The surface that this nanobody covered on its target, an acylphosphatase from Alphaproteobacteria, centred on one face of a helix, where hydrophobic side chains lay among acidic and basic ones. Every structure here was generated by a model, and every effect on binding was computed from those structures rather than measured.

Target sequence: MTVIARRLTILGRVQGVFYRNWAVETARGLGLAGWVRNRMDGSVEALVEGSQDGVERFILLARQGPPAARVARIDATDAAVEGHESFRKLPTA

Starting binder: EVQLLESGGGLVQPGGSLRLSCAASGFTFSKYLISWVRQAPGKGPEWVSGITSSGYFKYYADSVKGRFTISRDNSKNTLYLQMNSLRAEDTAVYYCARIPAPSGDDLKFYRGQGTLVTVSS

Modelled complex:
Amino acid sequence: MTVIARRLTILGRVQGVFYRNWAVETARGLGLAGWVRNRMDGSVEALVEGSQDGVERFILLARQGPPAARVARIDATDAAVEGHESFRKLPTA
Amino acid sequence: EVQLLESGGGLVQPGGSLRLSCAASGFTFSKYLISWVRQAPGKGPEWVSGITSSGYFKYYADSVKGRFTISRDNSKNTLYLQMNSLRAEDTAVYYCARIPAPSGDDLKFYRGQGTLVTVSS
């Protein structure tokens, strides 16, 4: 399996809506590693590592997110694989 | 240059069907996840459906689940949206949009001019 990583910036009404809990559950269910955190500017940021299909499925599911979220946009860029062994929440930055 | 050209829109009665196409050129279509996004008059954009680069995994907004089907033909560089059981609230300009490539082009979403779907009795 080729492992890729993508850095995501998730914009919209995405904080205070259980987005990070949703992201952890969803990424783990897809077999992905990495992290998710709130940003001070109101966005959610994630690093997602795994197969290309797994990463793409996460991105498509993240456009909806949990029921209370209103995602306006997701920016995705290539990232270096950092070698995470799980998917977890990080502190707000 | 990257180009996306939507077609297949038109006027249809409620309960009717339309099939939208999106012709892609100027990039390696098979490397990108692609979405349909729509914009109703006076409203912001609404994500409708998306499909992985392989075409194996498909996702839909709740408002269209069971009525719309996304597909792609990577050999023809074409994305499709089959729209059934159309409702007045489906009236919008429909765009196909790609997400930036793994190659590091992160500066913008590419989308076309759109195709108008009007659902009216």

Residues are numbered sequentially along each chain, not by an antibody scheme. At the start, the binder's CDR1 and CDR2 loops met the target helix between D53 and L61, while binder W47 and I99 rested against target R63.

With L33W in CDR1, the first variant was predicted to bind far worse than the start. The binder's leucine had nestled against target E56, I59 and L60, whereas tryptophan left no reliable binding arrangement. Its double ring was probably too large for that space.

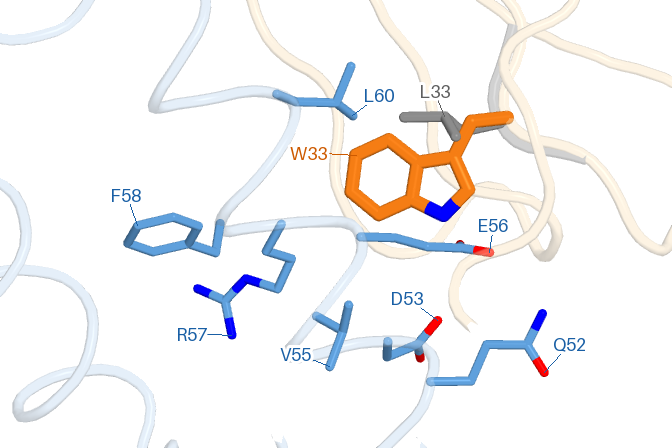
L33W is laid onto the earlier pose near target E56, R57 and L60, with the old side chain gray, the new one orange and the target's residues blue. The close-ups each come from a single predicted structure, whose polar contacts are dashed; only those that persist from model to model count as bonds in the text.

Taken on its own, I99L in CDR3 appeared to favor binding in the model, and this variant became the incumbent, the best design so far. Isoleucine had pressed against target R63, which leucine only grazed. That reduced contact did not explain the gain, though moving the side chain's branch away from the backbone may have eased the loop's fit.

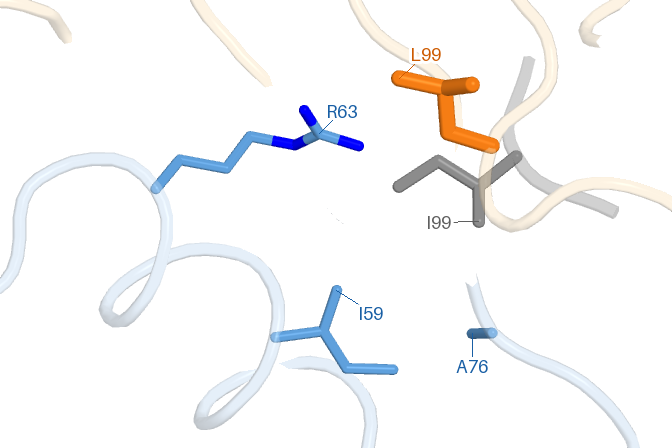
I99L is shown with target I59, R63 and A76.

What S54Y produced was much weaker predicted binding. The CDR2 serine had hydrogen-bonded to target D53, and the variant could not be placed with confidence. Tyrosine also has a hydroxyl, but carries it at the end of a large ring, presumably too far out to serve the same partner.

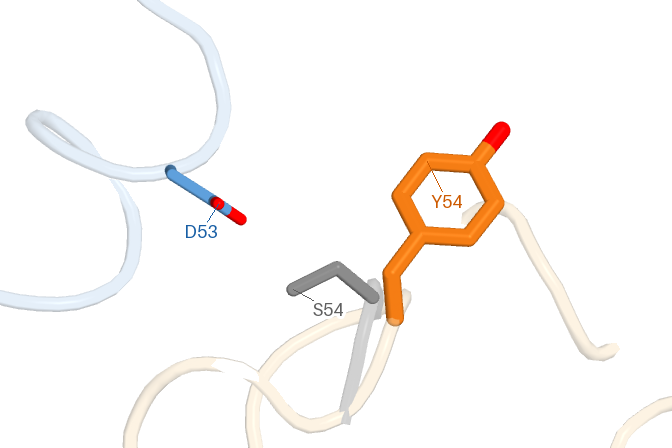
S54Y is laid onto the earlier pose beside target D53.

Following S53R, also in CDR2, the target was expected to be bound far less well than by the incumbent. Serine had made hydrogen bonds to target Q52 and E56, and its backbone also bonded to E56. No dependable pose emerged with arginine. A positive charge might seem suited to this acidic patch, but the long side chain likely could not fit where the backbone approached so closely.

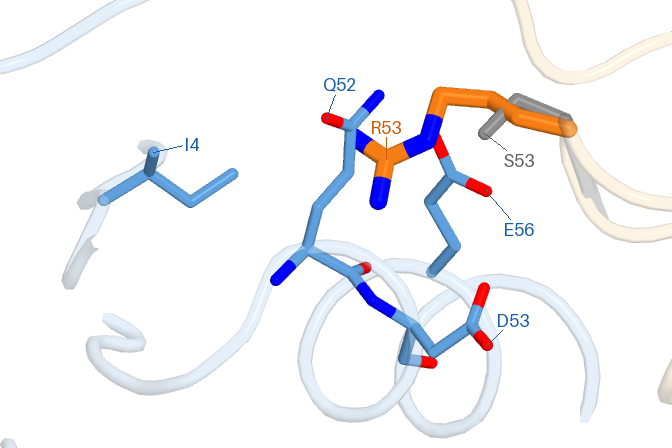
S53R is laid onto the earlier pose near target Q52, D53 and E56.

Relative to the incumbent, Y59F made the nanobody a far poorer binder in the prediction. This CDR2 tyrosine had lain against target R57, L60 and L61 and hydrogen-bonded to R57. With phenylalanine, the placement became uncertain. Keeping the rigid ring while removing its polar tip may have been costly in this setting.

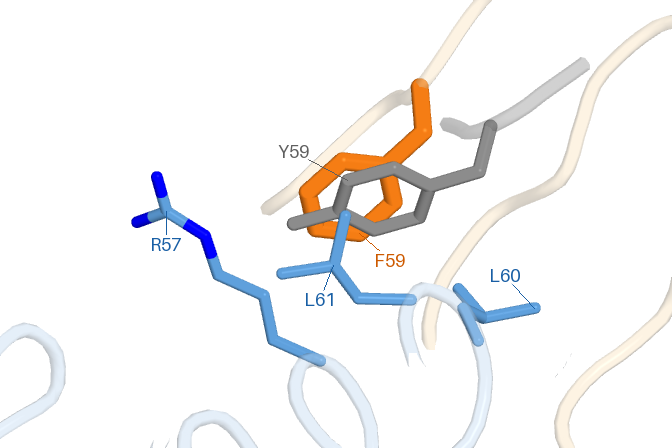
Y59F is shown with target R57, L60 and L61.

With G50R in place, modelled binding was much worse. The glycine, at the start of CDR2, had only brushed target L60, and the variant found no convincing pose. Glycine has no side chain, so arginine probably forced both bulk and charge against a hydrophobic spot.

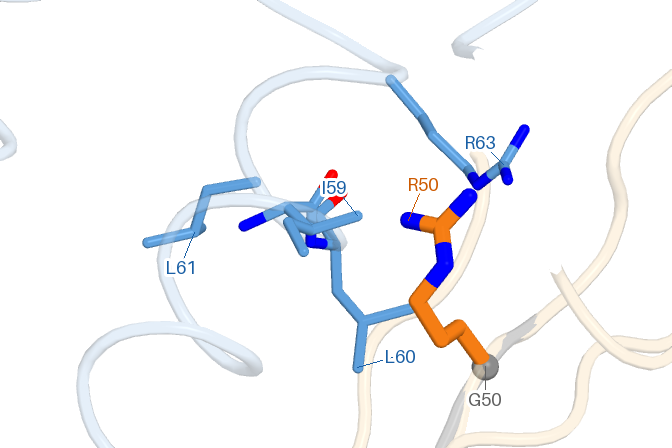
G50R is laid onto the earlier pose near target I59, L60, L61 and R63.

By itself, Y56T in CDR2 was predicted to favor binding, and it joined I99L in the incumbent. Tyrosine had made only glancing contact with target D53, whereas threonine formed a hydrogen bond to it. The shorter side chain seemingly put a hydroxyl at a useful distance from the carboxylate.

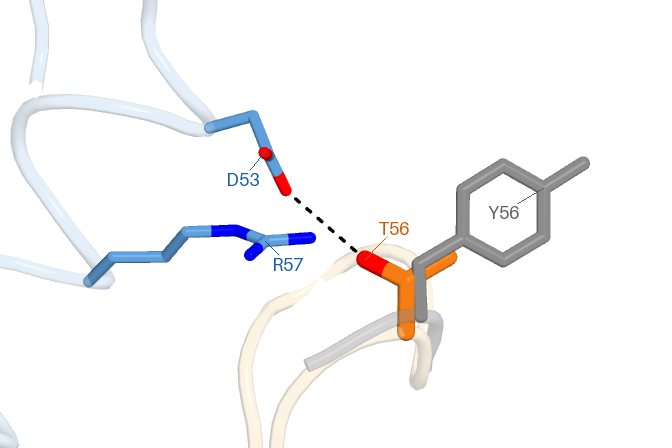
Y56T is shown with target D53 and R57.

P100G in CDR3 produced weaker computed binding. Proline had sat against R6, A76 and T77 on the target's strands, while glycine kept just a light touch on A76. Proline's ring offers a packing surface and restrains the backbone, and losing either could have mattered.

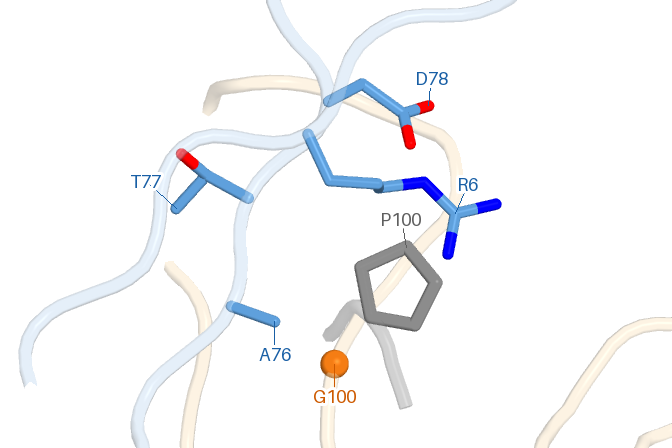
P100G is shown with target R6, A76, T77 and D78.

After I51R, the nanobody was expected to hold the target far more weakly than the incumbent did. The CDR2 isoleucine had scarcely reached target L60, yet arginine left no trustworthy pose. So small a contact explained little. This position usually faces into the antibody fold, so a charge there may have disturbed the loop's support.

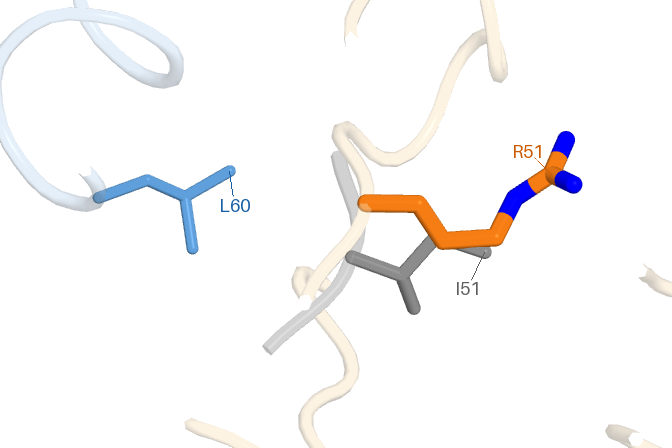
I51R is shown with target L60.

Compared with the incumbent, Y59M gave a better predicted binder and was carried forward. By this stage, the binder's tyrosine lay against target L60, L61 and Q64, without its earlier hydrogen bond to R57. Methionine retained the contacts with both leucines. Its flexible hydrophobic chain may have fitted them better than a ring could, which would agree with the phenylalanine result, although that variant had a different background.

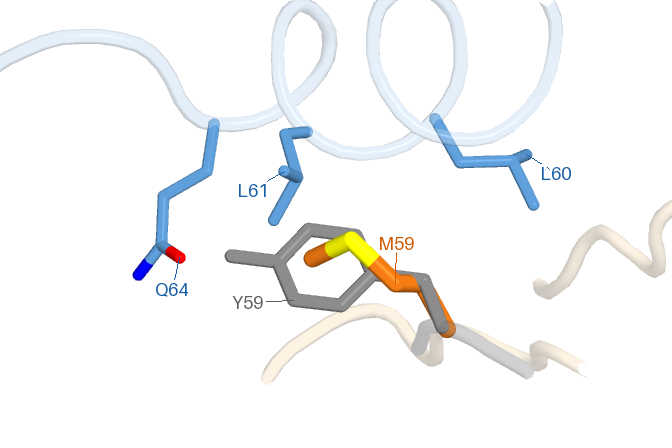
Y59M is shown with target L60, L61 and Q64.

With P100G introduced into this new incumbent, the binder was again predicted to bind worse. Proline's packing against target R6, A76 and T77 dwindled to a faint contact with A76, and neighbouring binder A101 lost its hydrogen bond to the backbone of A76. This suggested that proline also held the next residue in position.

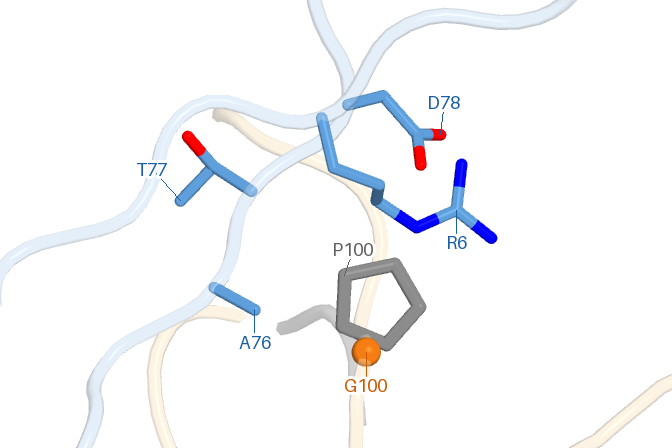
P100G is shown beside target R6, A76, T77 and D78.

Taken alone, L107S in CDR3 appeared about neutral for computed binding, and the incumbent kept its leucine. Neither side chain made a persistent contact with the target, which probably explained why a switch from hydrophobic to polar mattered so little.

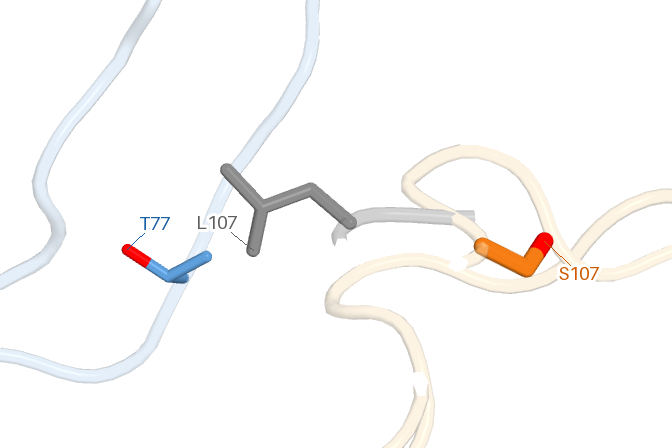
L107S is shown with target T77.

What S53D yielded was far weaker modelled binding. The binder's serine had hydrogen-bonded to target Q52 and E56, and aspartate gave no reliable pose. Aspartate cannot replace the hydroxyl as a donor and would likely repel target E56. With both charges faring badly here, the position seemed to need a small, neutral, polar residue.

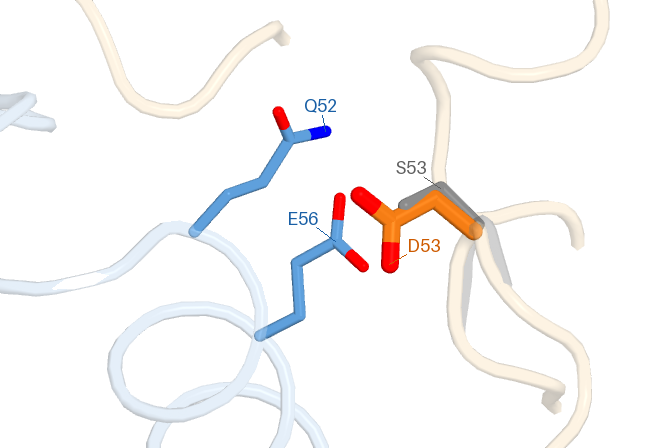
S53D is laid onto the earlier pose near target Q52 and E56.

Following L33Y, binding was expected to fall far below the incumbent's. Tyrosine touched target E56, I59 and L60 just as leucine had, so the contacts alone did not account for the drop. Together with the tryptophan variant, it suggested a site ill suited to large aromatic rings.

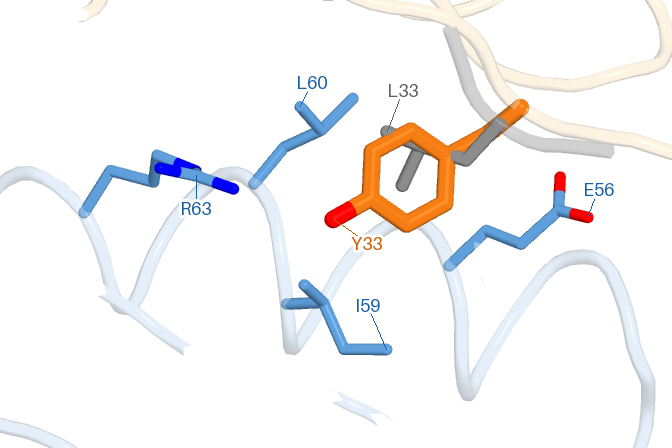
L33Y is shown with target E56, I59, L60 and R63.

Relative to the incumbent, F57Y in CDR2 made a poorer predicted binder. Both rings lay against target R57, L60 and L61, and binder M59 even gained a contact with target Q64. The added hydroxyl may have been partly buried without a hydrogen-bonding partner.

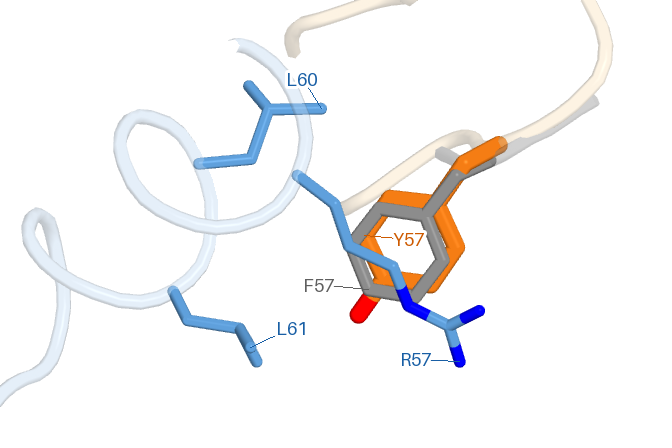
F57Y is shown with target R57, L60 and L61.

With F57W instead, the binder also bound worse in the model. Tryptophan kept the same target partners, and binder M59 again reached target Q64. The contacts offered no clear cause, but perhaps any enlargement of the phenyl ring strained the fit.

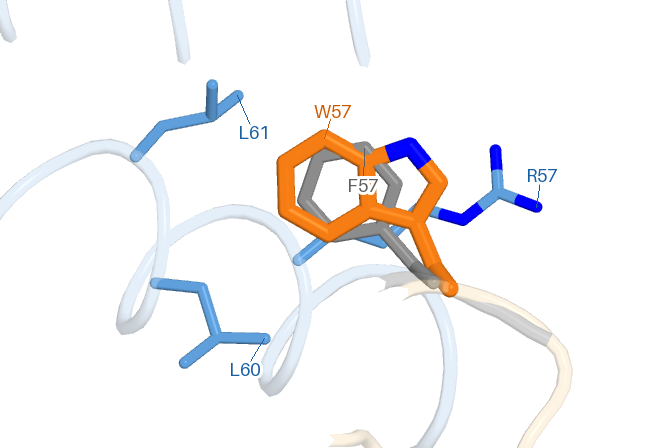
F57W is shown with target R57, L60 and L61.

On its own, F57Q was predicted to disfavor binding strongly. Glutamine stayed against target R57 but lost L60 and L61, and the hydrogen bond from binder T56 to target D53 disappeared too. A hydrophobic ring here apparently both covered the leucines and steadied the neighbouring part of CDR2.

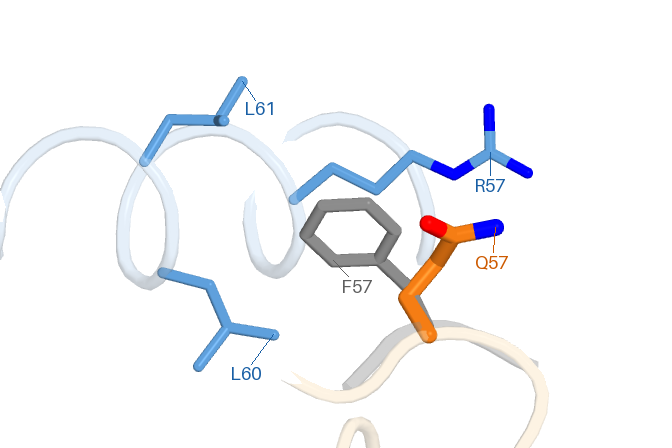
F57Q is shown with target R57, L60 and L61.

A101V in CDR3 produced tighter predicted binding and was kept. Alanine and valine made the same backbone-to-backbone hydrogen bond with target A76, so no new contact at this position explained the gain. Valine prefers an extended backbone and may have helped the loop lie along the target's strand.

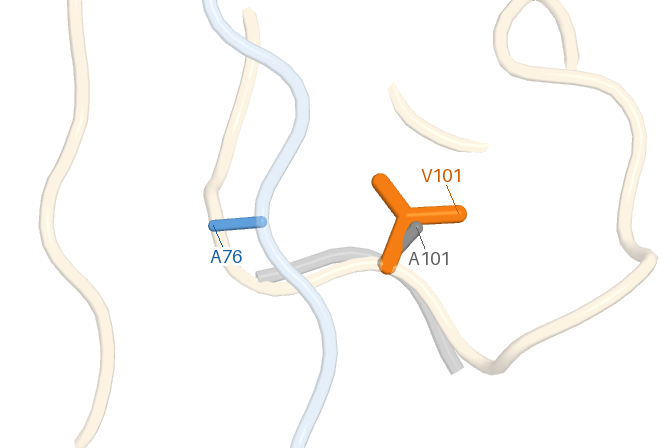
A101V is shown with target A76.

The best design overall carried I99L/Y56T/Y59M/A101V. Its interface was modelled with confidence, and it was predicted to bind far better than the start.

Final binder: EVQLLESGGGLVQPGGSLRLSCAASGFTFSKYLISWVRQAPGKGPEWVSGITSSGTFKMYADSVKGRFTISRDNSKNTLYLQMNSLRAEDTAVYYCARLPVPSGDDLKFYRGQGTLVTVSS

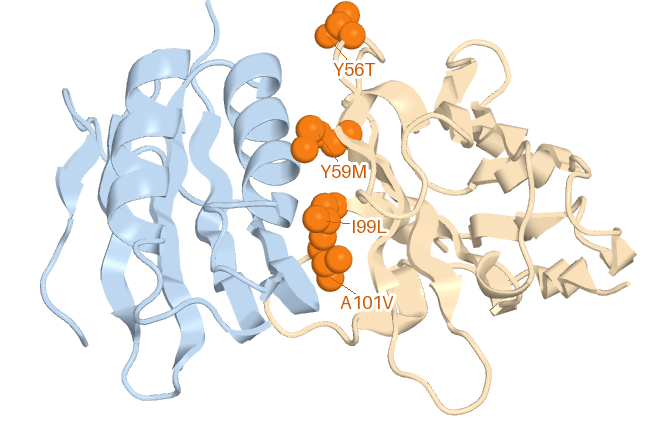
The final complex is shown with the target pale blue, the binder pale orange and the side chains that differ from the start as orange spheres.

The predictions favored a binder that covered the hydrophobic face of the target helix, I59, L60 and L61, with closely fitting nonpolar side chains: leucine at binder position 33, phenylalanine at 57 and methionine at 59. At the helix's polar end, they favored short hydroxyl-bearing residues, with binder S53 bonding to target Q52 and E56, binder T56 bonding to target D53, and serine retained at 54. On the target's strands, binder L99, a rigid P100 and the backbone of V101 converged on A76. Binder L107 reached target R73 in the final model, though replacing it earlier had made little difference.

The changes to avoid, by these predictions, were large aromatics at binder positions 33 and 54, arginine at 50 or 51, either charge at 53, phenylalanine at 59, a larger or more polar residue at 57, and glycine at 100.